Side-chain requirements of a minibinder against phosphoglucomutase

The site on this Eubacteriales phosphoglucomutase posed a problem of mixed chemistry. Its loops and strands placed aliphatic and aromatic side chains among both acidic and basic ones, so a 63-residue helical minibinder had to cover nonpolar surface while accommodating charges of either sign.

Target sequence: MFVEKLNKKPSGVYIIEEEKDIVNGIWEGFLDHDNVNHQSISIYTEPKFTGEKVDNYFISTPSETPWKTHLKVFSKSEKIYIVYETTGDQVEAEDINSINQRFDDYRENGVIDGGYFIRDGDM

Starting binder: MSALEKFKELLKQKGLSVDEAWDALLEIIQEAKQNGGDSEEQEKEIEEAIEEFRRVARKEKKQ

Folding the sequences together gives this model.
Amino acid sequence: MFVEKLNKKPSGVYIIEEEKDIVNGIWEGFLDHDNVNHQSISIYTEPKFTGEKVDNYFISTPSETPWKTHLKVFSKSEKIYIVYETTGDQVEAEDINSINQRFDDYRENGVIDGGYFIRDGDM
Amino acid sequence: MSALEKFKELLKQKGLSVDEAWDALLEIIQEAKQNGGDSEEQEKEIEEAIEEFRRVARKEKKQ
Repeated sequence: MFVEKLNKKPSGVYIIEEEKDIVNGIWEGFLDHDNVNHQSISIYTEPKFTGEKVDNYFISTPSETPWKTHLKVFSKSEKIYIVYETTGDQVEAEDINSINQRFDDYRENGVIDGGYFIRDGDM
Repeated sequence: MSALEKFKELLKQKGLSVDEAWDALLEIIQEAKQNGGDSEEQEKEIEEAIEEFRRVARKEKKQ
């Protein structure tokens, strides 16, 4: 499943909830989206602010990609639910290149890629 | 009427599901962040809205 990028909002925030699996008492990784408000991060053992609050976690940000947020979370639960605010994702060169490639594919292929042409005179 | 007061009134409605209350909570947080930035008063109102939601969600689980 693709994680769709979030357009930056000129004002306001997106509110995101991510489900993560705890393995050997730990989940460690990056949040799916960029520009996270670290003070907004709330972690619970059940979705939508329910269950028990998880307070034992550490936040870090790589110096070379300061828009990314890394978490290391400790919990006895099998799953955690991380809720946070973001103003939207950072546009990277790879994103631009992906858009150009998709547009080029669409322009050259139309709807033919399904092995059936549905443009004029659908028969 | 303030966003918090509108939310509290919404929560009094009979038949409101937890999912509907969650969606309303998210709208209130998003509206507050769009209109007022990060004022101390707005953060307090958001925290109160979250606690009201949790109170409702806890009731639904016990019933």

All structures and outcomes described here were computed from models of the interface, and none was measured. Mutations were made only in the binder, and each mutant was built on and compared with the best design up to that point, termed the working design.

The mutation W22Y replaced a tryptophan in the binder's second helix that lay against target Lys48 and Phe49. Predicted affinity rose sharply, and the mutant became the working design. Tyr22 touched the same residues, while binder Phe53 lost contact with Lys48 and binder Glu43 came near target Glu85. The smaller ring may have fitted better, although the contacts did not account for so large a gain.

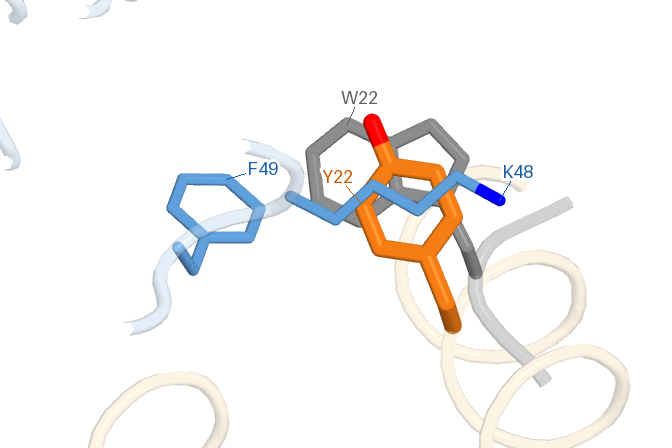
W22Y beside target Lys48 and Phe49, with the old side chain in gray, the new one in orange and target residues in blue. These views use one predicted model apiece and draw its polar contacts as dashes; the description keeps to bonds found in a majority of the models.

I29V/K33P altered the same helix, where Ile29 rested on target Ile15, and Lys33 lay against target Val13 and formed a salt bridge with Glu85. The mutant ranked worse. Val29 still reached Ile15 and also touched Glu85, but Pro33 made no lasting contact. The lost ion pair was a plausible cause, as was proline's tendency to disrupt helices.

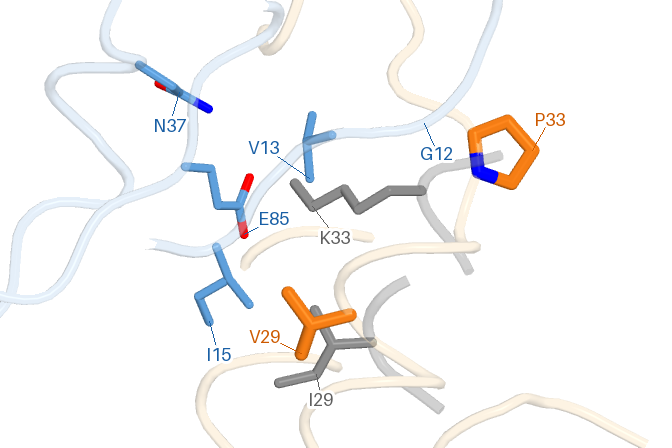
I29V/K33P near target Val13, Ile15 and Glu85.

In Q34E/F53L, the original Gln34 grazed target Ser11 and Gly12, and Phe53, in the third helix, touched target Phe49. Predicted affinity was essentially unchanged, and neither mutation was kept. Glu34 remained peripheral and Leu53 still met Phe49, while small gains and losses elsewhere may have cancelled. Position 53 apparently did not require an aromatic ring.

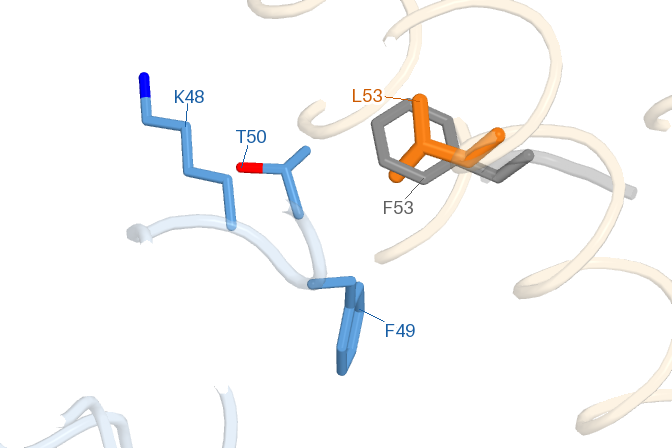
F53L with target Lys48, Phe49 and Thr50.

D19E lengthened the binder aspartate that paired with target Lys48. The calculation showed no clear preference, so Asp19 stayed. Glu19 formed the same salt bridge, suggesting that the flexible lysine could accommodate either length.

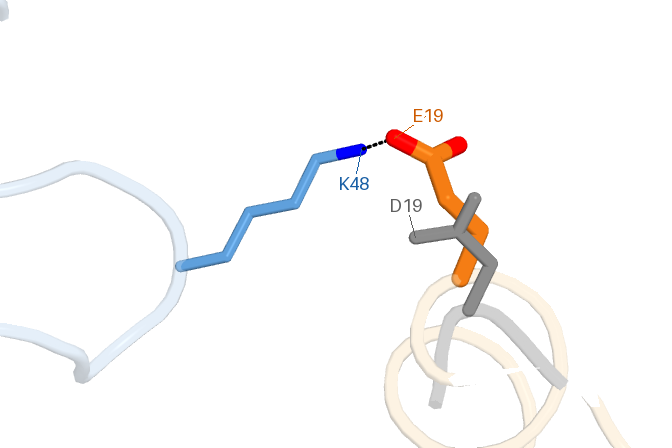
D19E opposite target Lys48.

E52V/E60A removed two third-helix glutamates, neither in steady contact with the target. The pair was predicted to stabilize the complex and entered the working design. Val52 and Ala60 made no steady contact either, so any benefit was presumably indirect, perhaps from reduced negative charge near an acidic target.

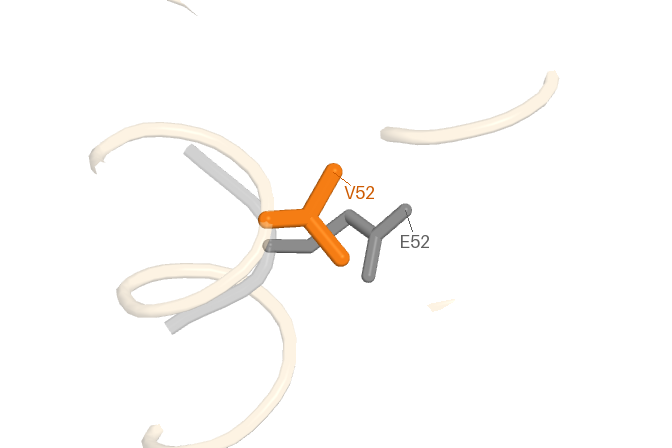
E52V, with no target residue close enough to be drawn.

Q30R/K33L/K61L replaced Gln30, which touched target Ile15, together with the lysines paired with target Glu85 and Glu46. The mutant was strongly disfavored by the calculation. No reliable binding arrangement emerged. Leucine cannot pair with a carboxylate, so the lost salt bridges were likely contributors, although the three mutations could not be separated.

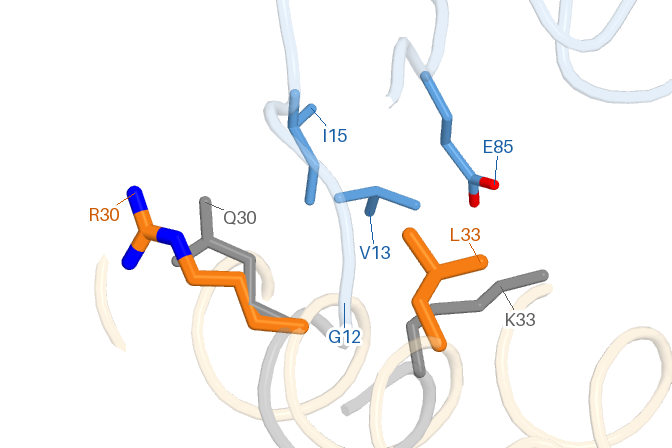
Q30R and K33L laid onto the earlier design's pose, near target Val13, Ile15 and Glu85.

K33E/F53W/K61R changed those two lysines again, along with the phenylalanine against target Phe49. Predicted affinity fell steeply. Arg61 preserved the bridge to target Glu46 and Trp53 added a hydrogen bond to the backbone of target Lys48, but Glu33 now placed negative charge beside target Glu85. That repulsion was the most evident liability. Binder Leu26 and Arg54 also lost their packing against Phe49, possibly because of the bulkier tryptophan.

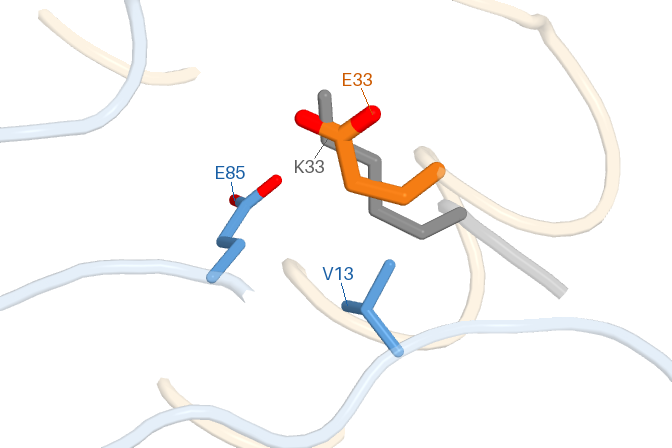
K33E with target Val13 and Glu85.

L25F/K33L enlarged a leucine that touched target Phe49 and replaced the lysine at target Val13 and Glu85. This mutant ranked far worse. It could not be placed on the target with confidence, even with binder Lys61 intact. The result again pointed to the charge at position 33, though crowding by Phe25 could not be excluded.

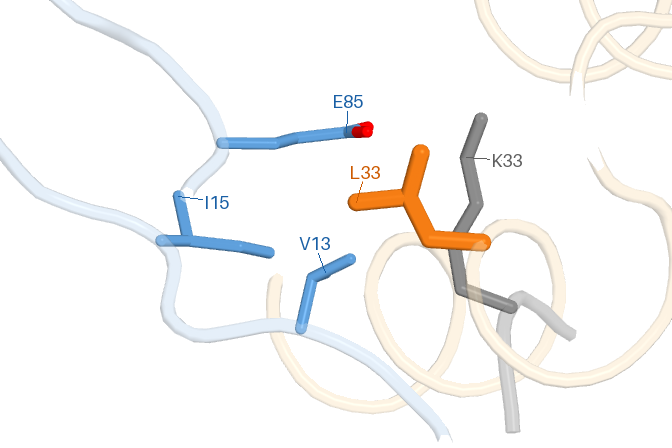
K33L laid onto the earlier design's pose, beside target Val13, Ile15 and Glu85.

Q30K/E43Q modified the glutamine on target Ile15 and a third-helix glutamate close to target Glu85. The calculation favored the mutant, and both mutations were carried forward. Lys30 kept the Ile15 contact, Gln43 brushed target Gln39, Ser40 and Glu85, and binder Gln34 gained a hydrogen bond to target Ser11. Replacing an acid with its amide probably relieved repulsion, although Lys30 may have shared the credit.

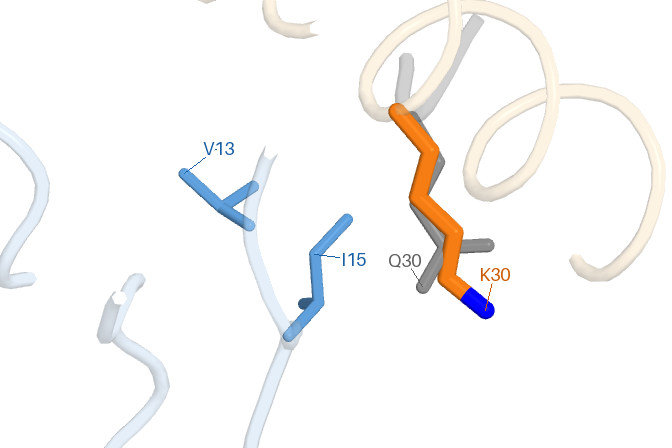
Q30K near target Val13 and Ile15.

Q13E/Q34R combined a loop position that had no steady target contact with the glutamine now bonded to target Ser11. The ranking hardly moved, and the working design was retained. Glu13 stayed out of the interface, and Arg34 exchanged the Ser11 interaction for contact with target Gly12. That hydrogen bond therefore seemed dispensable.

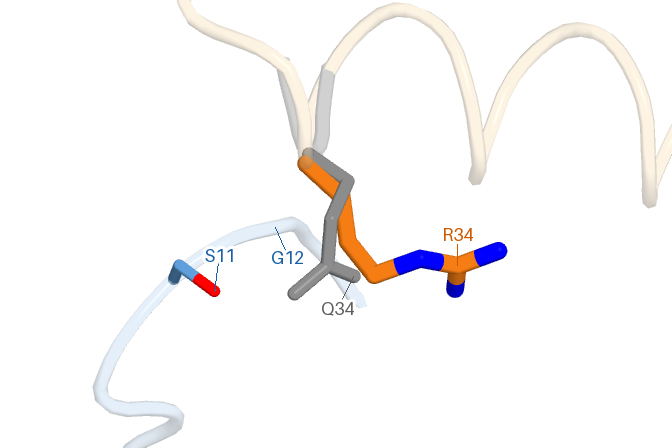
Q34R beside target Ser11 and Gly12.

D19L/I50L replaced the aspartate paired with target Lys48 and a third-helix isoleucine resting on target Phe49. It was predicted to destabilize the complex severely. The model gave no dependable placement. Leu19 could not offset the lysine's charge, and the different branching of Leu50 may have fitted the ring poorly; either could have been responsible.

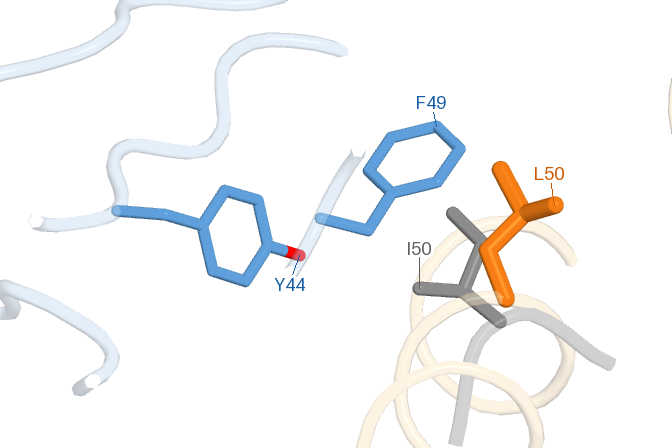
I50L laid onto the earlier design's pose, near target Tyr44 and Phe49.

K33R/Q34R/D38N involved the lysine at target Val13 and Glu85, the glutamine at target Ser11, and a loop aspartate that hydrogen-bonded to target Asn37 but lay near Glu85. Predicted affinity rose, and all three mutations joined the working design. Arg33 maintained the packing and salt bridge, Asn38 kept the hydrogen bond without the like charge, and Arg34 only skimmed target Ser11 and Gly12. Binder Gln43 also gained a hydrogen bond to the backbone of target Gln39. Since Q34R had appeared in a neutral mutant, improved electrostatics around Glu85 seemed the likelier explanation.

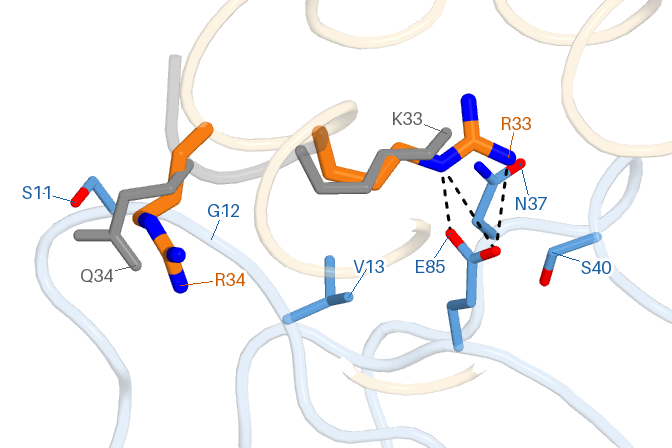
K33R and Q34R with target Ser11, Gly12, Val13, Asn37 and Glu85.

Q43Y/F53Y put tyrosines in place of the glutamine bonded to target Gln39 and the phenylalanine on target Phe49. The mutant ranked about level with the working design and was not adopted. Tyr53 still touched Phe49, while Tyr43 spread over target Asn37, Gln39 and Ser40. Its new hydrogen bond to Asn37 came as binder Asn38 lost its own, which may have left no net benefit.

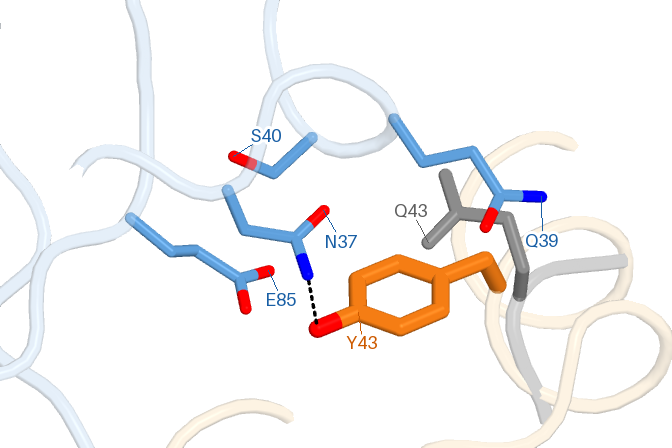
Q43Y near target Asn37, Gln39, Ser40 and Glu85.

Q43S shortened the same glutamine, which both packed against and hydrogen-bonded to target Gln39. Predicted stability was little affected, and Gln43 was retained. Ser43 had no persistent target contact. With glutamine, tyrosine and serine performing similarly, the absence of negative charge here probably mattered more than any particular contact.

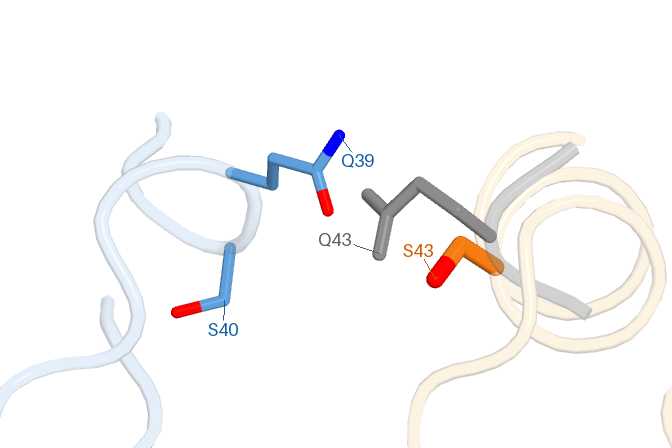
Q43S with target Gln39 and Ser40.

L26R/R33Q/E47D changed the leucine spanning target Ile15 and Phe49, the arginine paired with target Glu85, and a glutamate that grazed target Gln39. The calculation heavily disfavored this combination. Arg26 hydrogen-bonded to the backbone of target Ile15 and Met123 but left Phe49, Gln33 offered Glu85 only a neutral hydrogen bond, and Asp47 made no steady contact. The new polar contacts apparently could not replace the lost nonpolar packing and ion pair.

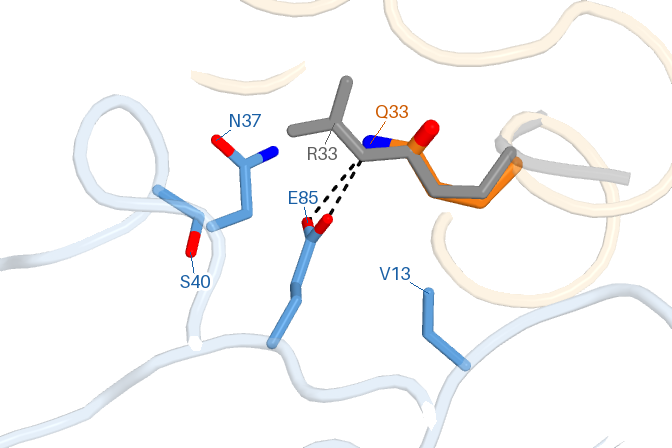
R33Q with target Val13, Asn37, Ser40 and Glu85.

L25V/I29L/R54K made three conservative substitutions. Leu25 touched target Phe49, Ile29 touched target Ile15, and Arg54 lay against target Tyr44 and Phe49 while hydrogen-bonding to the backbone of Phe49 and Gly51. Predicted affinity dropped greatly. No trustworthy complex was obtained. Lysine lacks arginine's flat, multiply hydrogen-bonding guanidinium group, and the aliphatic swaps may have loosened the packing, but no single mutation could be blamed.

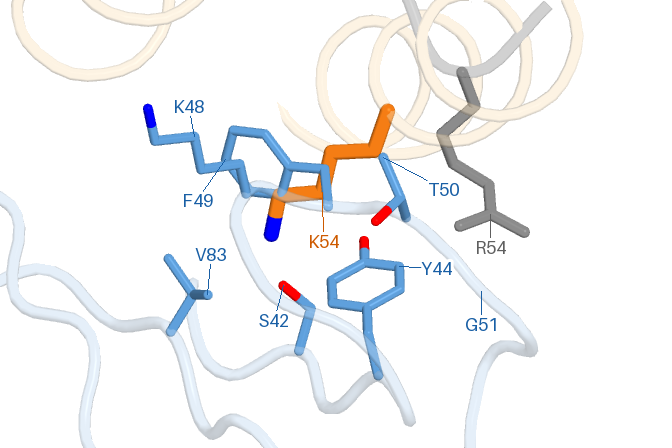
R54K laid onto the earlier design's pose, near target Tyr44, Lys48, Phe49, Thr50 and Gly51.

The best design overall carried W22Y/Q30K/K33R/Q34R/D38N/E43Q/E52V/E60A. It ranked far better than the starting binder, and its interface was predicted with confidence.

Final binder: MSALEKFKELLKQKGLSVDEAYDALLEIIKEARRNGGNSEEQQKEIEEAIEVFRRVARKAKKQ

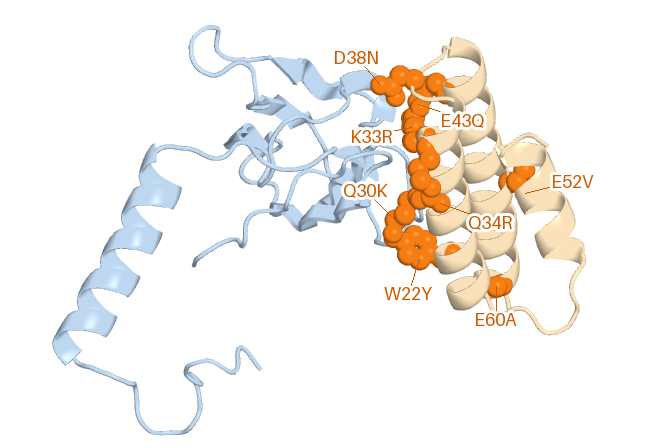
The whole final complex, with the target in pale blue, the binder in pale orange and side chains that differ from the start as orange spheres.

Taken together, the predictions favored close packing around target Phe49, supplied by binder Tyr22, Leu25, Leu26, Ile50 and Phe53, and around target Ile15, supplied by Leu26, Ile29 and Lys30. Tyrosine over tryptophan at position 22 was the only large gain traced to one mutation. Position 53 tolerated leucine or tyrosine, whereas every mutant altering positions 25, 26, 29, 50 or the backbone-binding Arg54 ranked worse, though always with other mutations present.

Around this core, the calculation favored complementary charges: arginine or lysine at binder position 33 for target Glu85, aspartate or glutamate at 19 for target Lys48, and probably a basic residue at 61 for target Glu46. Neutral side chains appeared preferable at 38 and 43, and position 34 was permissive. The changes to avoid, as far as the predictions showed, were placing acids near Glu85, removing the positive charge at 33, and trading nonpolar packing or salt bridges for additional hydrogen bonds.